# A Helical Minibinder for a Response Regulator Receiver Domain

The surface this binder covers has two parts: an exposed helix with both greasy and polar side chains, and the neighbouring loops, which carry acidic, basic and nonpolar groups. It belongs to a response regulator receiver domain-containing protein from Hydrobacter penzbergensis.

Target sequence: MTVNILIADDDEVMLQIIRSVLSRGKGFQLFIARNGKEAIQIKEKNKIDLVITDLMMPYANGFEVISAFRRDPETAGVPVVIVSSIGNEEAVIEGFKLGADDFIQKPIQVGEFMSRINRLLAKSSTNLP

Starting binder, 75 residues: SKEEEIKYLKEYLKQSEPRYERLQKEFRKALRAYRRAGGSGSKRLRRRIRYLRYELKRTYDNMEALRELIAELSQ

Computed backbone of the complex, before any changes:
Amino acid sequence: MTVNILIADDDEVMLQIIRSVLSRGKGFQLFIARNGKEAIQIKEKNKIDLVITDLMMPYANGFEVISAFRRDPETAGVPVVIVSSIGNEEAVIEGFKLGADDFIQKPIQVGEFMSRINRLLAKSSTNLP
Amino acid sequence: SKEEEIKYLKEYLKQSEPRYERLQKEFRKALRAYRRAGGSGSKRLRRRIRYLRYELKRTYDNMEALRELIAELSQ
């Protein structure tokens, strides 16, 4: 009954914020990646149920994370959420073109964040054969 | 514990505030240099402005999220 969530962000403060927000839910196991390569390694070693990724990493490629999940048939249906600041609309659009399912605008608000995560997880379960 | 979590979040917020002020000062300085050059400033100066804008947005967003989260956990 554990839901495995991958968080990809090179910002230590943001990682602690997301960790604290998600701790308010039950049954989550968190996997932390500080760049795209780490995220892909975690994907290859674990069953991931949802991905939260930042795109605004100075030298890490959040777009590669989205693409890696979508190219692999075993993970093509995993919900992917972008977390992004106001003013980054072009990057968010590119993320959606690559297959992201939703985006959450910074600054993160606890109730709204949890509501969007739970909604995406619920949608995932309705796609079972 | 909840109290330890609040303490860690407050520490991050306390460290972020002076960083935000320094970034604002550096950003204004870079903008003045760019304007003085008539918009023909070096690629290095333009990269610095983009970097500072990115860091300002990130730091501001983190501080706002920390404040809201701390307030919610303290209820």

The binder's second helix supplies most of the contacts, running from the target's Asp11 and Ser85 past Ile17 and Pro107 to Arg24. Its first helix lies against the target's Val13, Gln16 and Ser20. Every structure and binding effect here is a model's plausible estimate, and none has been measured. Each trial mutates the current lead, the best design so far, and is compared with it. Mutated positions always belong to the binder.

## The acidic loop and the Pro107 loop

Trial 1 combines K57Y and R58Y. Lys57 rests on the target's Ser85, while Arg58 forms salt bridges with its Asp10 and Asp11. Predicted binding is far weaker, and no reliable pose emerges. Trading two positive charges for bulky rings probably suits this acidic region poorly.

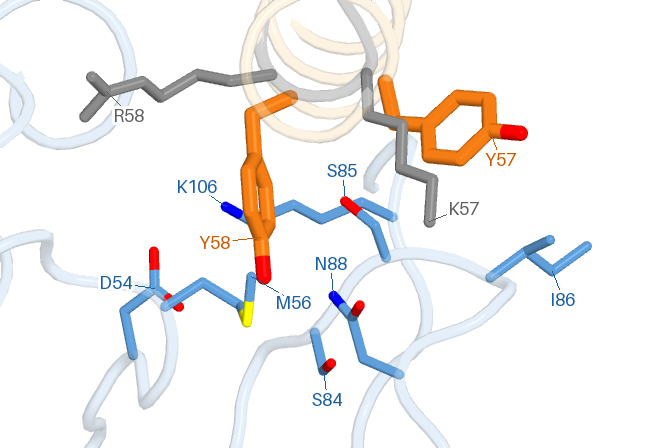
R58Y and K57Y laid onto the earlier pose near the target's Met56, Ser85 and Lys106, with old side chains gray, new ones orange and target residues blue. The close-ups each come from a single predicted structure, whose polar contacts are dashed; the discussion ignores those that don't recur across predictions.

Trial 2 pairs R58L, at the same salt bridges, with L69Q, where leucine touches the target's Val21. Predicted affinity decreases sharply, leaving the binder's placement uncertain. Leucine cannot pair with aspartate and glutamine is a poor partner for valine, so either could be responsible.

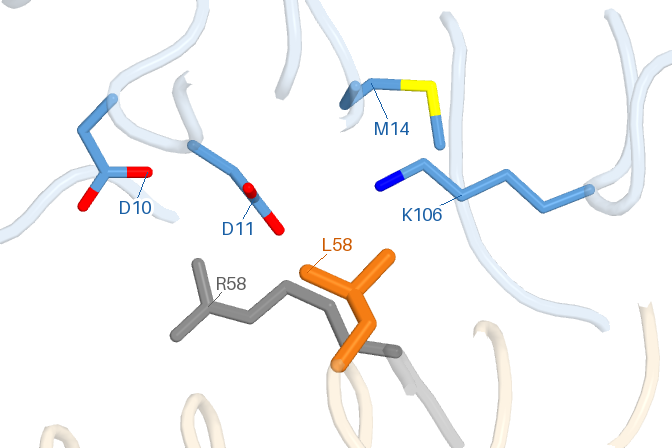
R58L beside the target's Asp10, Asp11, Met14 and Lys106.

Trial 3 makes E5A, K57Q and E68R. Glu5 hydrogen-bonds to the target's Ser20, Lys57 meets Ser85, and Glu68 lies against Gln109. This variant is predicted to bind much worse and has no dependable pose. Alanine cannot keep the hydrogen bond, which is one possible cause.

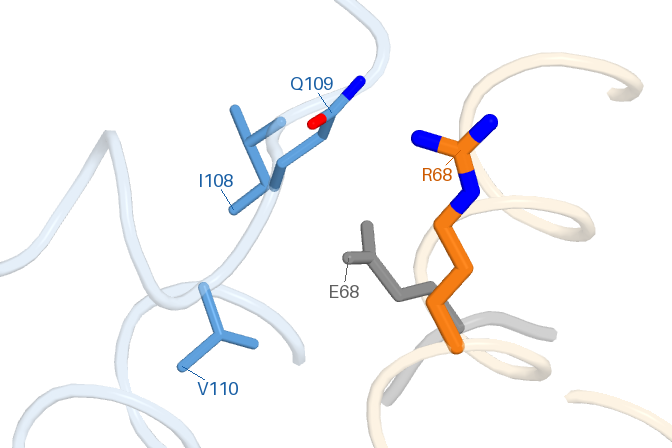
E68R near the target's Ile108, Gln109 and Val110.

Trial 4 takes E68R, next to the target's Gln109, with K10Q, at a position without steady target contact. The pair is predicted to boost binding and becomes the current lead. Arg68 keeps Gln109, lies on Pro107 and donates a hydrogen bond to its backbone, something glutamate cannot do. Gln10 stays clear of the target, making arginine the likelier contributor, though it is not tested alone.

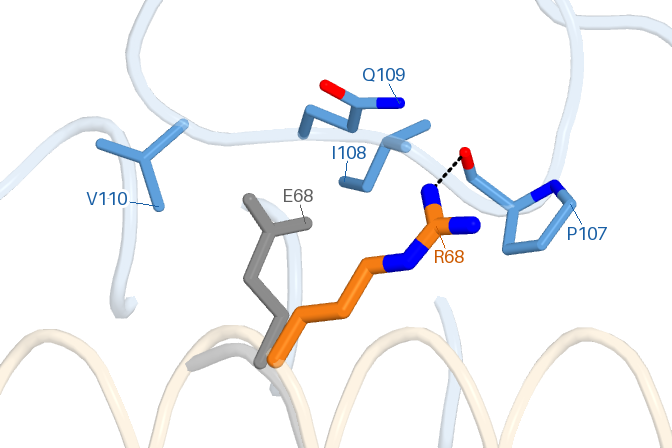
E68R with the target's Pro107, Ile108, Gln109 and Val110.

Trial 5 introduces L9K, R58H and D61T. Leu9 touches the target's Ser20, Arg58 pairs with the two aspartates, and Asp61 hydrogen-bonds to Ser85 beside Lys106 and Pro107. The modelled interaction gets much weaker, with no trustworthy placement. Histidine is shorter than arginine and mostly uncharged, so lost salt bridges may be part of the reason.

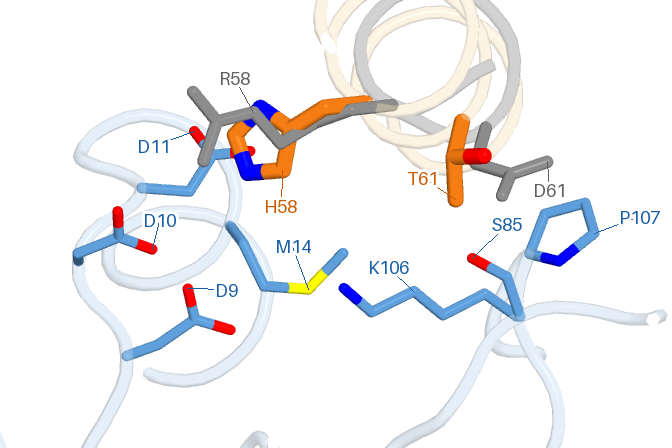
R58H and D61T laid onto the earlier pose near the target's Asp10, Asp11, Ser85 and Lys106.

## Along the target's helix

Trial 6 tests K57Y, L66I and E72Y. Lys57 contacts the target's Ser85 and the backbone of Ile86, Leu66 covers Val13 and Ile17, and Glu72 touches Val110 and forms a salt bridge with Arg24. The set is predicted to diminish binding. Tyr57 loses steady contact, Ile66 keeps only Ile17, and Tyr72 lies on Arg24 and Val110. The binder's Tyr8, Leu9 and Arg58 also shed contacts, suggesting a looser fit overall.

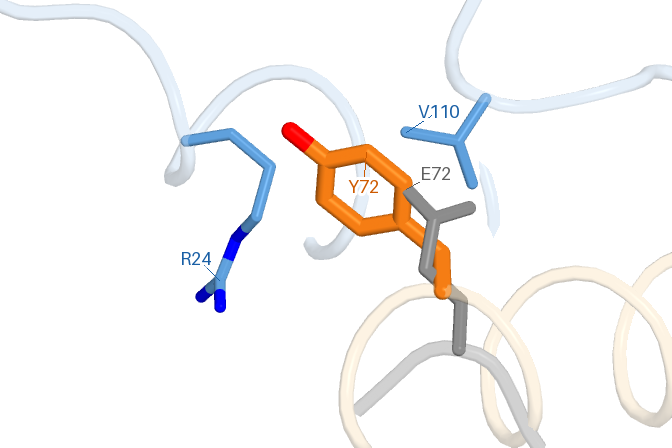
E72Y against the target's Arg24 and Val110.

Trial 7 brings together Y8V, Y12E and A65T. Tyr8 hydrogen-bonds to the target's Gln16, Tyr12 covers Val13 and Gln16, and Ala65 sits on Ile17. Predicted affinity decreases greatly, and the model finds no convincing pose. Removing two rings may strip away packing, while threonine may crowd Ile17.

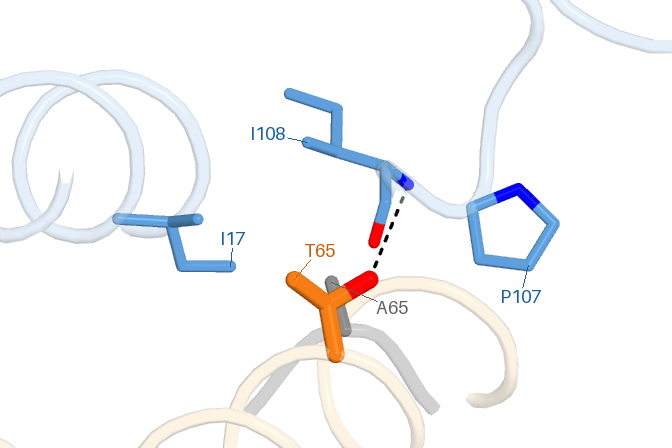
A65T near the target's Ile17, Pro107 and Ile108.

Trial 8 makes E5R and L69M. In the current lead, Glu5 pairs with the target's Arg19 and hydrogen-bonds to Ser20, and Leu69 touches Val21. Binding is predicted to be far weaker, with the pose unresolved. Placing a positive charge near a target arginine seems the harsher change, although methionine could contribute.

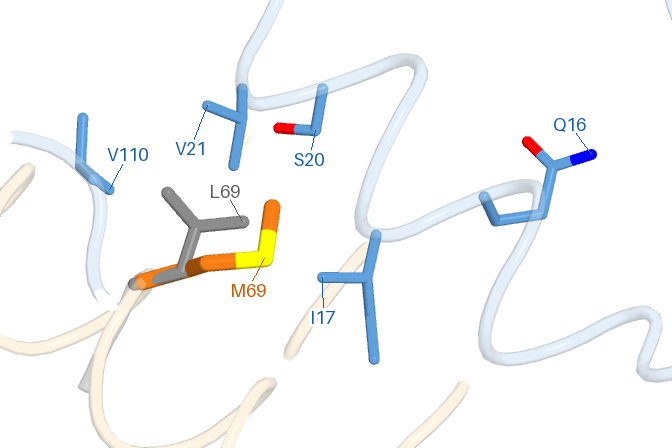
L69M laid onto the earlier pose near the target's Ile17, Ser20, Val21 and Val110.

Trial 9 combines E5D, at that same Arg19 and Ser20 contact, with N62M. Asn62 hydrogen-bonds to the target's Asp11 and nestles against Val13 and Ile17. The design is predicted to bind much worse and cannot be placed reliably. Aspartate keeps the charge but may lack the reach, and methionine cannot replace asparagine's hydrogen bond.

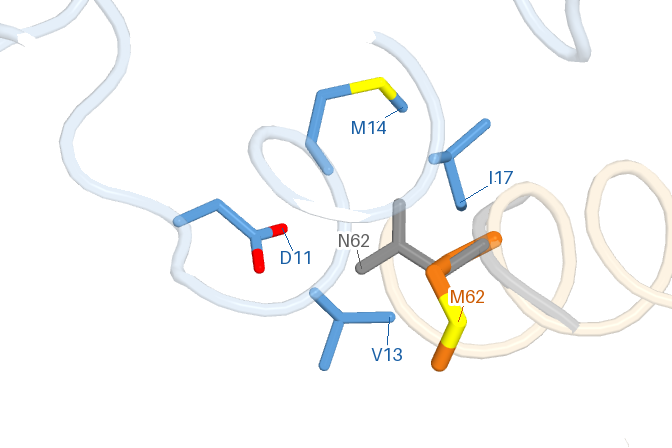
N62M laid onto the earlier pose among the target's Asp11, Val13, Met14 and Ile17.

## Around Ser20 and Arg24

Trial 10 tries D61I, R68S and L73W. Asp61 hydrogen-bonds to the target's Ser85, Arg68 holds the Pro107 backbone, and Leu73 only grazes Arg24. Predicted affinity is essentially unchanged, so the current lead stays. Ile61 retains packing on Lys106 and Pro107 without the hydrogen bond, and Ser68 loses steady contact. Trp73 hydrogen-bonds to Ser20 and covers Ser23 and Arg24, perhaps offsetting those losses.

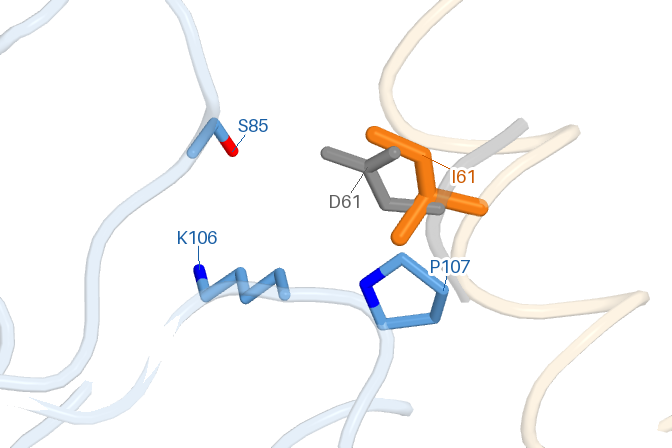
D61I beside the target's Ser85, Lys106 and Pro107.

Trial 11 makes L9F, L66I and E72F. Leu9 touches the target's Ser20, Leu66 meets Val13 and Ile17, and Glu72 contacts Arg24 and Val110. Predicted binding is stronger, and this variant becomes the current lead. Phe9 spreads across Gln16, Ile17 and Ser20, Ile66 keeps Ile17, and Phe72 rests on Arg24 and Val110.

Elsewhere, the binder's Glu5 now pairs with the target's Arg24, Tyr60 reaches Pro107 and Leu73 settles on Arg24, while Arg58 gives up Asp10 and the first helix's tyrosines lose some contact with Gln16. Broader aromatic packing plausibly outweighs the losses.

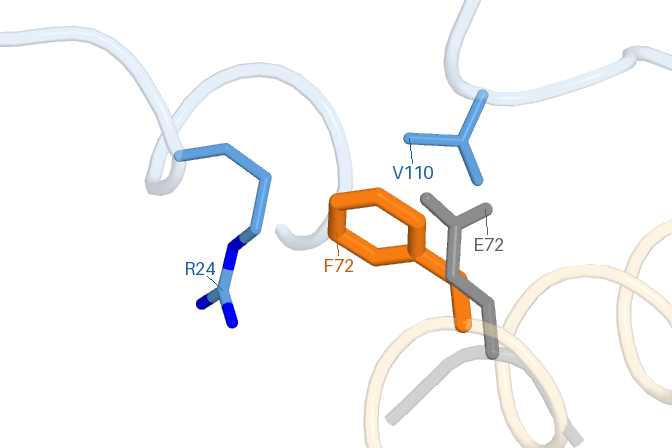
E72F against the target's Arg24 and Val110.

Trial 12 pairs Y12W with R50K. Tyr12 lies on the target's Val13, and Arg50 has no steady partner on the target. The modelled interaction holds about level, and neither mutation is kept. Trp12 still meets only Val13 and Lys50 remains out of contact, so the larger ring appears to add little.

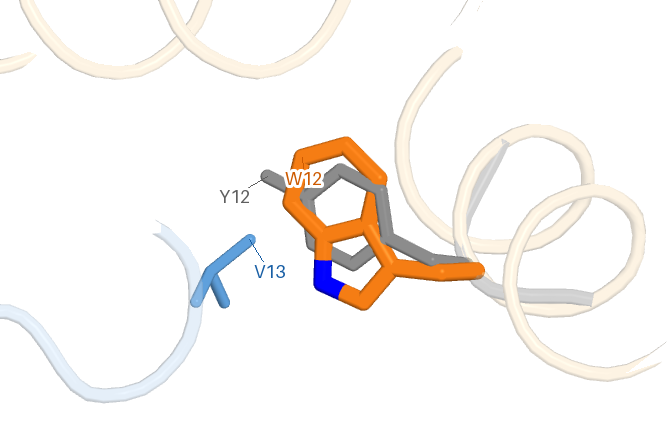
Y12W next to the target's Val13.

Trial 13 combines S16A, at a position without steady target contact, with F72E, where the ring covers the target's Arg24 and Val110. The variant is predicted to bind about as well and is not adopted. Ala16 stays off the interface, and Glu72 touches only Val110. Phe72 thus looks dispensable, which points toward Phe9 in trial 11 without isolating it.

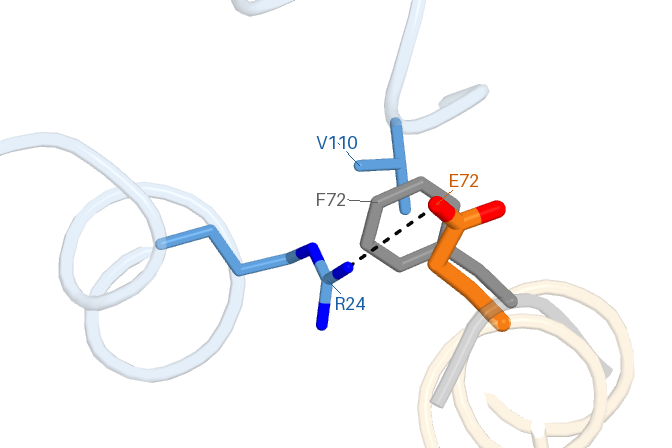
F72E near the target's Arg24 and Val110.

## Between Pro107, Ser85 and Asp11

Trial 14 makes Y60W and A65V. Tyr60 rests on the target's Pro107, and Ala65 fits against Ile17 and Ile108. Together they are predicted to diminish binding severely. Trp60 loses steady contact, while Val65 adds Pro107 to its neighbours. The binder's Lys57 and Asp61 both let go of the target's Ser85, and Asp61 shifts from Lys106 to Pro107. Valine may wedge the helix out of position, though tryptophan could share the blame.

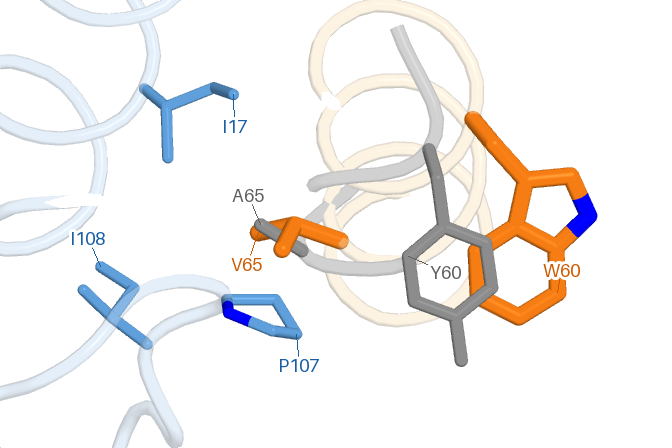
A65V and Y60W around the target's Ile17, Pro107 and Ile108.

Trial 15 tests K57Q and F72E. Lys57 touches the target's Ser85, and Phe72 covers Arg24 and Val110. Predicted affinity barely moves, and the current lead stands. Gln57 keeps Ser85 and Glu72 keeps Val110, so position 57 seems not to need a charge. With K57Q tolerated here and E68R in trial 4, E5A is the main suspect for trial 3, although the backgrounds differ.

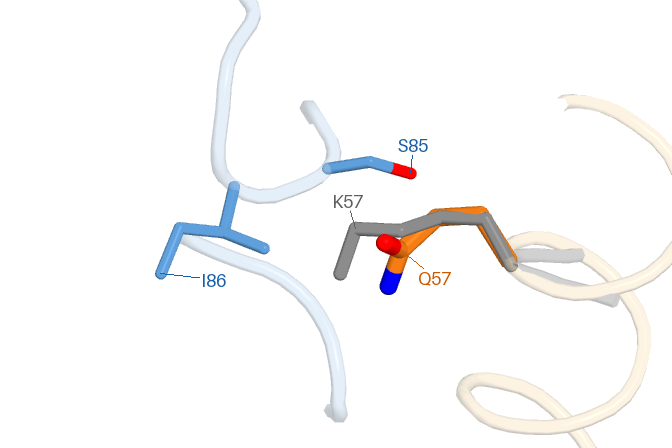
K57Q beside the target's Ser85 and Ile86.

Trial 16 introduces L23V, R58Q and Y60K. Leu23 makes no steady target contact, Arg58 forms a salt bridge with the target's Asp11, and Tyr60 lies on Pro107. The modelled interaction gets weaker. Gln58 still hydrogen-bonds to Asp11, but neither Lys60 nor Val23 holds a target contact. Losing the charge pair and the ring on proline probably costs grip, even with a neutral hydrogen bond in place.

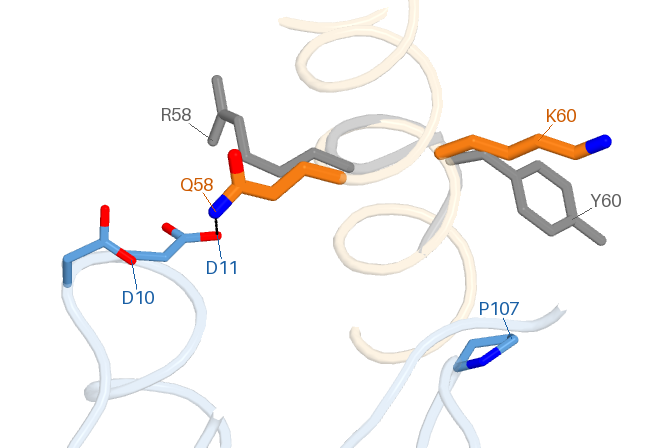
R58Q and Y60K near the target's Asp10, Asp11 and Pro107.

## What this surface asks of a binder

The best design is that of trial 11, carrying L9F, K10Q, L66I, E68R and E72F. It is predicted to bind far better than the starting design, and its interface is modelled with confidence.

Final binder: SKEEEIKYFQEYLKQSEPRYERLQKEFRKALRAYRRAGGSGSKRLRRRIRYLRYELKRTYDNMEAIRRLIAFLSQ

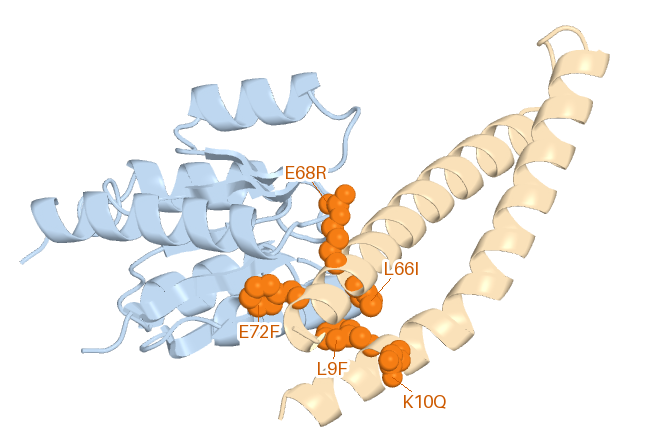
The final complex, with the target pale blue, the binder pale orange and side chains that differ from the start shown as orange spheres.

Since mutations always come in groups, preferences at single positions are inferences. The predictions favor a nonpolar centre around the target's Ile17, made of an aromatic Phe9, an aliphatic side chain at 66 and a small Ala65. Rings at binder positions 8, 12 and 60 extend the packing to the target's Gln16, Val13 and Pro107.

Around that centre, they favor polar side chains with the right charge and reach: Arg58 and Asn62 for the target's Asp11, Glu5 for its Ser20 and Arg24, and Arg68 for its Pro107 backbone. Position 57 accepts lysine or glutamine, and 72 accepts phenylalanine or glutamate. Asp61 and Arg68 can be replaced at little predicted cost when Trp73 comes with the change.

The changes to avoid are those that recur in designs predicted to bind worse: removing the positive charge at 58, replacing Glu5 or Leu69, putting tyrosine at 57, exchanging Tyr60, and giving position 65 a branched side chain.